This site poses a mixed chemical problem. A binder has to cover a stretch of exposed aromatic and aliphatic side chains while accommodating the charged and amide groups beside them, which are costly to bury without a partner. The target is the melibiose operon regulatory protein from Eubacteriales, possibly just one domain of it, and the binder is a 92-residue minibinder.

Target sequence: MSKSYFLRLFRRYMGTTPYNYLVNFRITQAKELLVLTDHSVSEIAQKVGFGDASNFSTRFAKATGQSPLQYRKSALKPVEGAR

Starting binder: SDEEYERALEEAAEAWEAVDFGFDPSGAKSPAIFKGYQELNRLLGKYYGVPEEVFSLTPEEIKAMSPEERVAKALEAARAVERAIEADRAAQ

Here is the predicted structure of the unmutated complex.
Amino acid sequence: MSKSYFLRLFRRYMGTTPYNYLVNFRITQAKELLVLTDHSVSEIAQKVGFGDASNFSTRFAKATGQSPLQYRKSALKPVEGAR
Amino acid sequence: SDEEYERALEEAAEAWEAVDFGFDPSGAKSPAIFKGYQELNRLLGKYYGVPEEVFSLTPEEIKAMSPEERVAKALEAARAVERAIEADRAAQ
């Protein structure tokens, strides 16, 4: 399989590039850490392989619509308190 | 074959799109979610020559892991794929 054919095939089914898919994959892993641990945003950024917390927060907000702290807070808030 | 790869990629992509990324503290969906990630990363890695064994965790092994262990294992596999992509690009 040629590289150009592979990249067209990957984009057809995944809707994105291999690189951007892997960025989104790291964001998915950050979601688990934000909800299931009490690690700081800076620690999570480092653990999921972003160079710094600012870059991580920008990429996270682009992918999810929320900052990492907003995401953590919304996931930890009781459902009965939703208004 | 190229046809077999395409069918596998289509199936894995459909599973990925169907995955609910919402909060699941019970872990009931975790093996299926992880298996979907593992298959996609395996297929991407296969194109770039990453050994199949990198993507060999069983549902039982995944269930036995803490959230931090699951994340560490998932990122380790993804990093192997990233290194292979970078090596391929550098060879161009």

Nothing here is measured: the structures are computed, and each substitution's effect is inferred from how a model rates the interface.

## Step 1: F23Y/L44E

For the F23Y/L44E variant, the predicted strength of binding shrinks sharply, and the model cannot place the binder reliably. Binder Phe23, in a loop, has no consistent target contact beforehand, whereas Leu44 in helix 2 nestles among target Phe6, Phe10, Pro18, Tyr21 and Leu22. Burying a carboxylate in that greasy pocket is the likely problem, though the pair doesn't isolate it. The starting design stays.

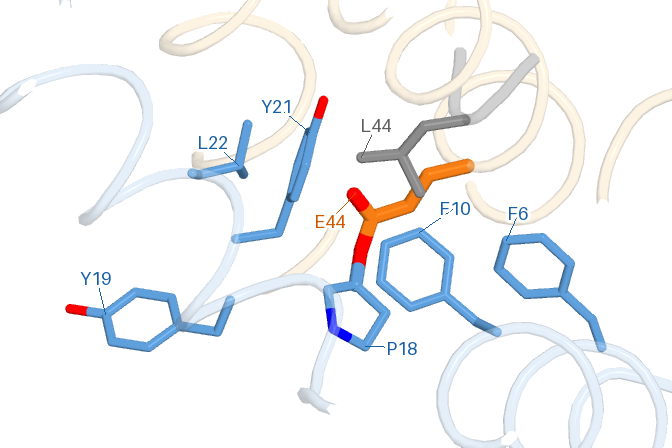
L44E beside target Phe6, Phe10, Pro18, Tyr21 and Leu22, with the old side chain gray, the new one orange and target residues blue. Only one of the repeated predictions is pictured each time, with dashes for its possible hydrogen bonds; a bond that most other predictions lack is treated as absent in the text.

## Step 2: A74G

If I had to sum up the prediction for A74G in a word, it'd be better. Binder Ala74 in helix 4 rests against target Phe25, while glycine only grazes Phe25 and Gln29. Elsewhere, binder Ser30 reaches target Glu32, and Tyr37 and Tyr47 gain backbone hydrogen bonds with target Tyr21 and Met1, respectively. Removing the methyl may let the binder settle more comfortably. A74G is carried forward.

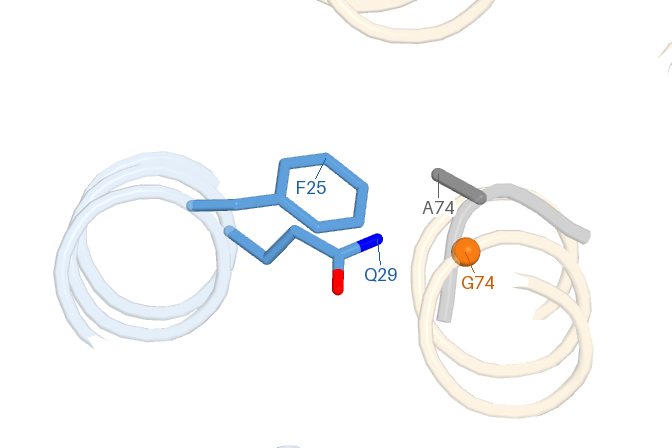
A74G with target Phe25 and Gln29.

## Step 3: V71D/A78E

The V71D/A78E form is predicted to grip the target far less tightly than the best design so far. In helix 4, binder Val71 lies against target Gln29, Leu33 and Lys47, and Ala78 against Phe25. With acids at both positions, no trustworthy arrangement emerges. Both probably shed water for little return, even with a lysine nearby. Neither is kept.

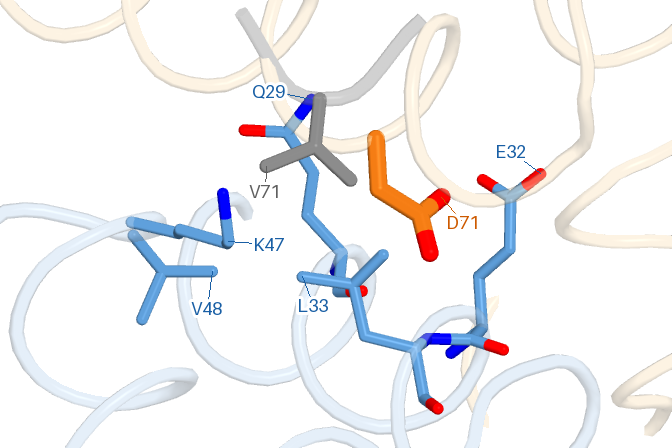
V71D, laid onto the earlier design's pose, near target Gln29, Leu33 and Lys47.

## Step 4: Y47V

Swap in Y47V and the modelled binder ends up binding much like the best design so far. Binder Tyr47 in helix 2 touches target Met1 and Phe6 and hydrogen-bonds to the backbone of Met1 and Lys3. Valine gives up those bonds but still meets Lys3 and Phe6, so modest nonpolar contact seems sufficient. With nothing gained, tyrosine stays.

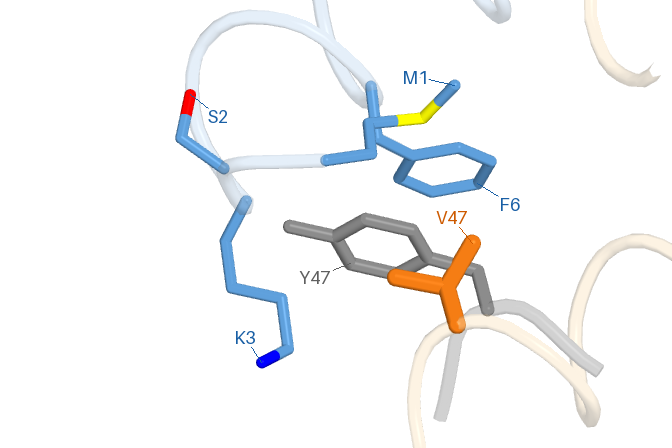
Y47V with target Met1, Ser2, Lys3 and Phe6.

## Step 5: D2N/D24E

For D2N/D24E, the computed strength of binding persists. At binder position 2 in helix 1, asparagine touches target Met1 just as aspartate does. The binder's loop residue Asp24 only skims target Val35 and Tyr71, and glutamate finds no lasting partner. These look like mild changes at the rim, and neither is adopted.

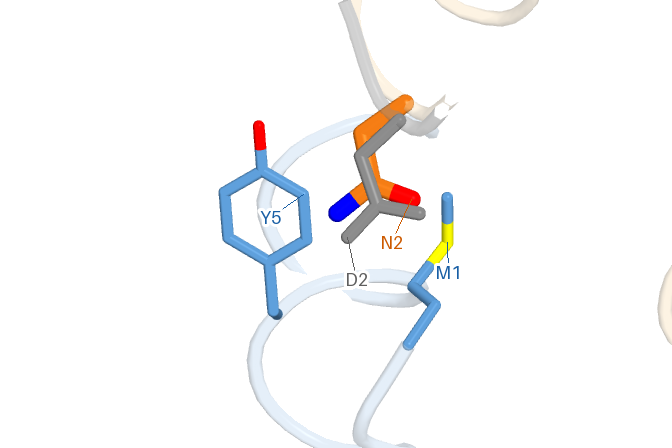
D2N with target Met1 and Tyr5.

## Step 6: S26A

In a word, the forecast for S26A is neutral. Binder position 26 sits in a loop and only brushes target Leu36, with or without the hydroxyl, which apparently contributes little. Serine remains.

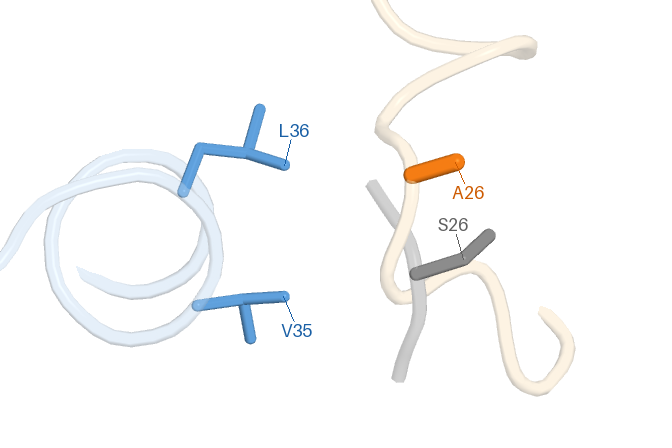
S26A with target Val35 and Leu36.

## Step 7: Y37L

The Y37L form is expected to grip the target about as tightly as the best design so far. Binder Tyr37 in helix 2 spans target Tyr21, Phe25 and Thr28, with a hydrogen bond to Thr28 and a backbone one with Tyr21. Leucine retains only Phe25. However, binder Trp16 now reaches target Tyr21, Asn24 and Phe25, which may compensate. The substitution is not kept.

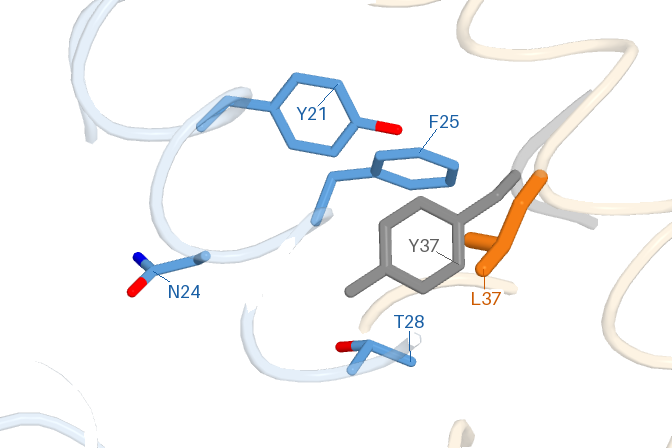
Y37L with target Tyr21, Asn24, Phe25 and Thr28.

## Step 8: F34V

Swap in F34V and you get a weaker binder, by prediction. Binder Phe34 in helix 2 makes only glancing contact with target Gln29, and valine makes none that lasts. That hardly explains the drop. The ring may support the binder's own structure, or the β-branched valine may suit the helix poorly. Phe34 stays.

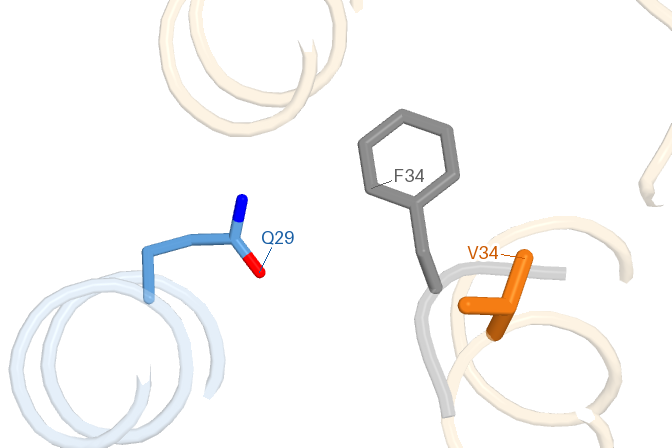
F34V with target Gln29.

## Step 9: R70K/V71H

For R70K/V71H, the modelled strength of binding falls steeply. Binder Arg70 in helix 4 forms a salt bridge with target Glu32, which lysine fails to maintain despite its matching charge. Binder His71 hydrogen-bonds to target Gln29 and Glu32 but abandons valine's contacts with Leu33 and Lys47. The new bonds seem a poor trade, although either substitution could dominate. Both are dropped.

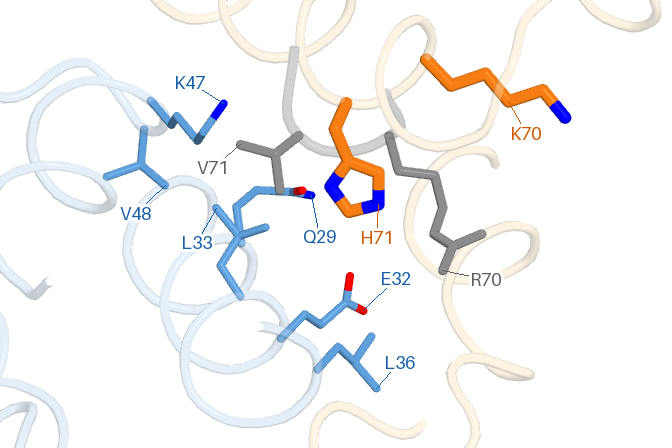
V71H and R70K near target Gln29, Glu32, Leu33 and Lys47.

## Step 10: L40F/I85T

My short summary of the prediction for L40F/I85T is much worse. At binder position 40 in helix 2, phenylalanine meets the same target residues as leucine, Met14 and Tyr21. In helix 4, Ile85 lightly touches target Pro18 and Leu22, and threonine only Leu22. Binder Trp16 loses target Met14, perhaps crowded by the new ring, but these shifts don't clearly explain so large a loss. The pair is discarded.

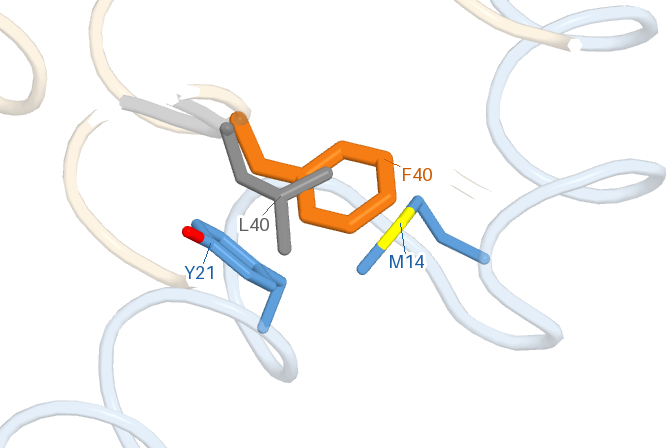
L40F with target Met14 and Tyr21.

## Step 11: Y37V

The Y37V form is predicted to hold the target less tightly. Like leucine at this binder position, valine keeps only target Phe25, and binder Trp16 makes the same additional contacts. Since leucine is tolerated, losing tyrosine's hydrogen bonds can't be the whole explanation. Valine's shorter reach or lower helix propensity may be the difference. Tyr37 remains.

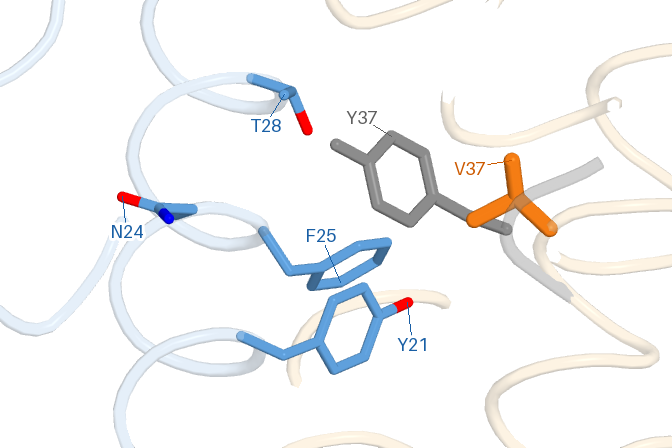
Y37V with target Tyr21, Asn24, Phe25 and Thr28.

## Step 12: E68F

Put in E68F and the binder comes out weaker in the model. Binder Glu68 in helix 4 hydrogen-bonds to target His39. Phenylalanine touches His39 and Lys47 but cannot replace that bond, and binder Arg70 and Val71 lose their backbone hydrogen bonds with target Gln29. This edge seems to prefer a polar partner to extra bulk, so glutamate stays.

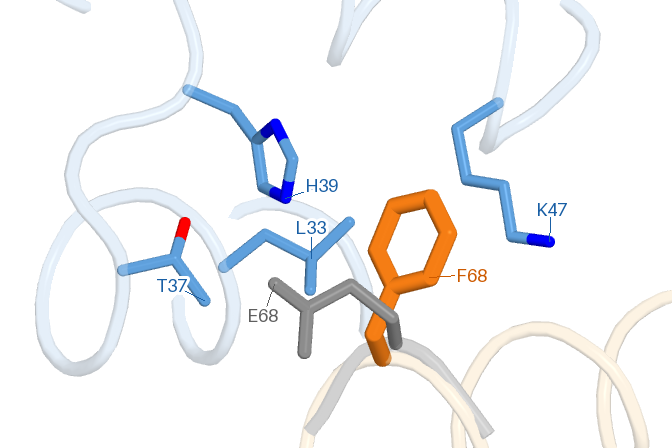
E68F with target Leu33, Thr37, His39 and Lys47.

## Step 13: D2S/L44F

For D2S/L44F, the expected strength of binding shrinks drastically, leaving no dependable model of the complex. Binder Asp2 touches only target Met1 and has already given way to asparagine without apparent harm. Suspicion therefore falls on Leu44, whose pocket between target Phe6, Phe10 and Tyr21 may not fit a rigid ring, however hydrophobic. Neither substitution is retained.

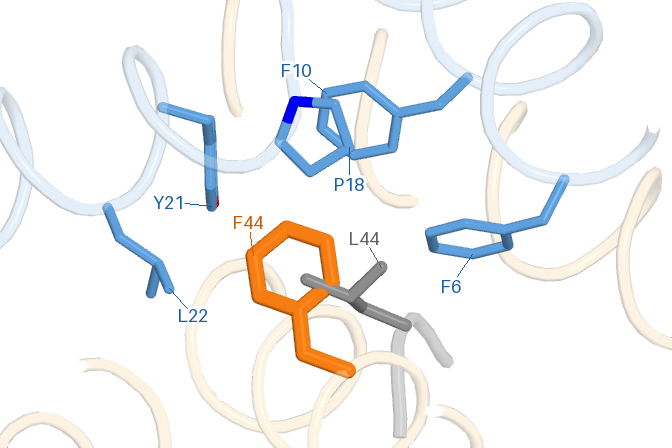
L44F with target Phe6, Phe10, Pro18, Tyr21 and Leu22.

## Step 14: L9P/L40Y

The computed verdict on L9P/L40Y is far worse, and the binder's placement becomes uncertain. Binder Leu9 lies against target Leu9, Phe10 and Tyr13. Proline probably disrupts both that contact and helix 1, since it lacks a backbone NH. Tyrosine at binder position 40 also brings more bulk toward target Met14 and Tyr21. Either could be responsible, and both leucines stay.

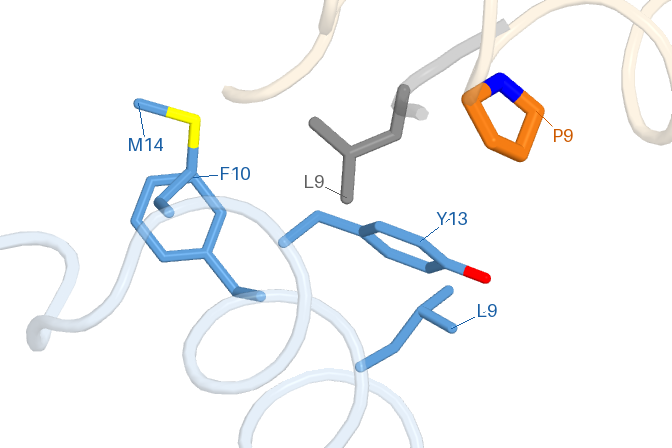
L9P, laid onto the earlier design's pose, with target Leu9, Phe10, Tyr13 and Met14.

## Step 15: Y47P/G74A

The Y47P/G74A form is modelled as gripping far less tightly, with no convincing binding arrangement. Restoring binder Ala74 near target Phe25 undoes the earlier gain, but the starting design docks with that alanine. The likelier main cause is proline distorting helix 2 where Tyr47 meets target Met1, Lys3 and Phe6. Tyr47 and Gly74 are retained.

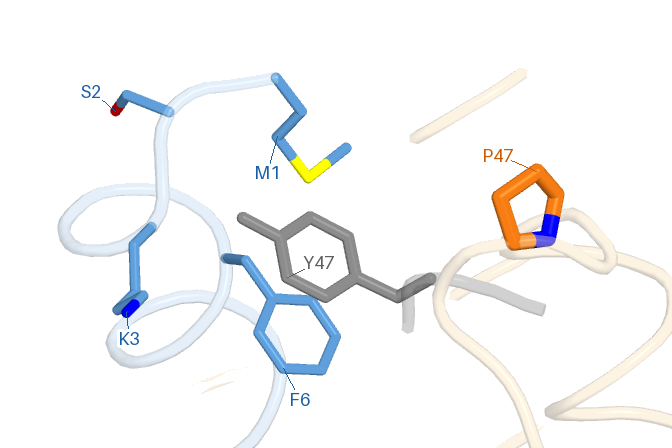
Y47P, laid onto the earlier design's pose, with target Met1, Ser2, Lys3 and Phe6.

## Step 16: Y47E/D88S

Swap in Y47E/D88S and the prediction is a much weaker binder that the model can't position with assurance. Glutamate puts a charge where binder Tyr47 covers target Met1 and Phe6, while serine removes the salt bridge from Asp88 in helix 4 to target Lys3. Both plausibly loosen the same end of the interface, and their effects can't be separated. Neither goes forward.

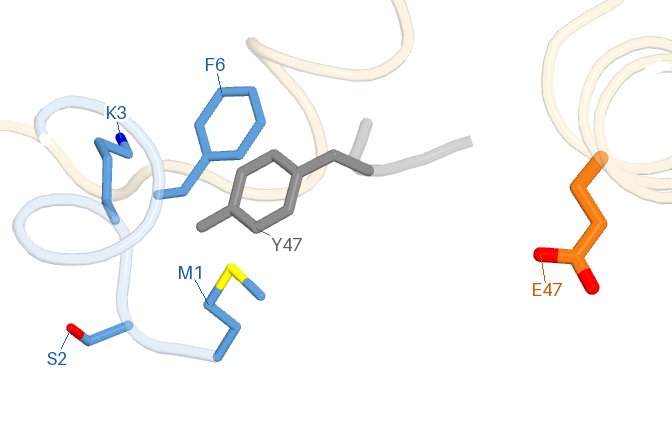
Y47E, laid onto the earlier design's pose, with target Met1, Ser2, Lys3 and Phe6.

## Step 17: Y37H/Y47W

For Y37H/Y47W, the predicted strength of binding holds steady. Binder His37 keeps contact with target Phe25 and Thr28 without tyrosine's hydrogen bonds, and Trp16 again extends its contacts. Binder Trp47 spreads over target Met1, Ser2, Lys3 and Phe6, also without the old hydrogen bonds. Both sites appear to accept other rings, though opposing effects could be cancelling. The tyrosines stay.

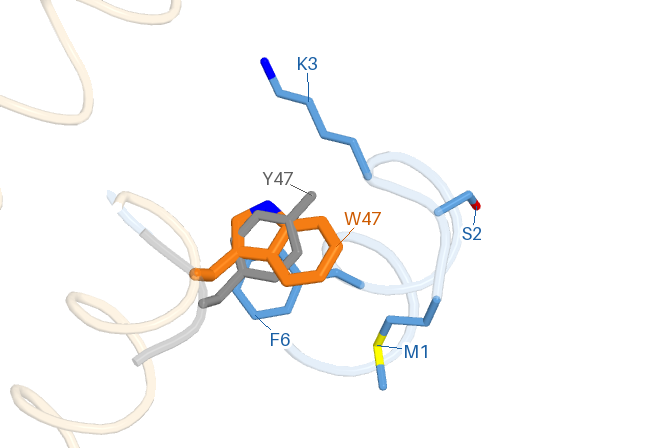
Y47W with target Met1, Ser2, Lys3 and Phe6.

## Step 18: E10R/L75Q

If I had to sum up E10R/L75Q in a word, the model's would be better. At binder position 10 in helix 1, arginine leans on target Tyr13 as glutamate does. In helix 4, Leu75 touches target Val48 and Gly49. Glutamine keeps the Val48 contact and adds hydrogen bonds to Arg26, Gln29 and the Val48 backbone. Binder Arg79 also ceases to sit near the like-charged target Arg26. An amide, which both donates and accepts, plausibly suits this polar corner, but Arg10 may contribute too. Both are carried forward.

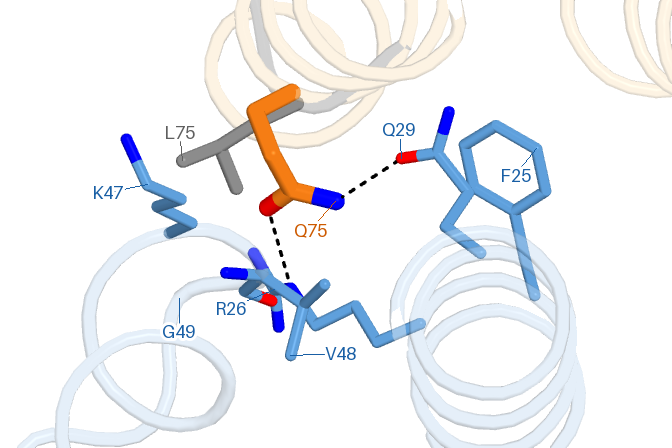
L75Q with target Arg26, Gln29, Val48 and Gly49.

## The resulting design

The best design overall is A74G/E10R/L75Q. It has a confidently modelled interface and is predicted to bind far better than the start.

Final binder: SDEEYERALREAAEAWEAVDFGFDPSGAKSPAIFKGYQELNRLLGKYYGVPEEVFSLTPEEIKAMSPEERVAKGQEAARAVERAIEADRAAQ

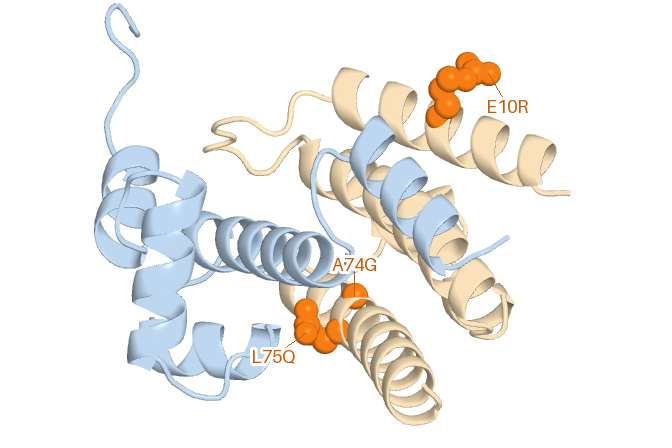
The final complex, with the target pale blue, the binder pale orange and side chains that differ from the start as orange spheres.

## What this target wants

Over the target's hydrophobic stretch, from Phe6 to Phe25, the predictions favor leucines at binder positions 9, 40 and 44. Close to target Phe25, they favor glycine over alanine at 74 and keeping Ala78 small. Binder position 37 accepts tyrosine, leucine or histidine, and 47 accepts tyrosine, valine or tryptophan. Phe34 is worth retaining, while the rim positions 2, 24 and 26 tolerate mild changes.

On the polar side, they favor matched partners: binder Glu68 for target His39, Arg70 for Glu32, and Gln75, introduced with Arg10, for Arg26 and Gln29. Binder Val71 supplies a compact nonpolar contact with target Leu33. The final model also has salt bridges from binder Glu82 and Asp88 to target Arg26 and Lys3.

The predictions argue against acids facing nonpolar patches, aromatic rings at binder positions 40, 44 or 68, valine at 34 or 37, and proline within the contacting helices. Only the warnings about 34, 37 and 68 come from single substitutions; the rest are inferred from pairs and are less certain.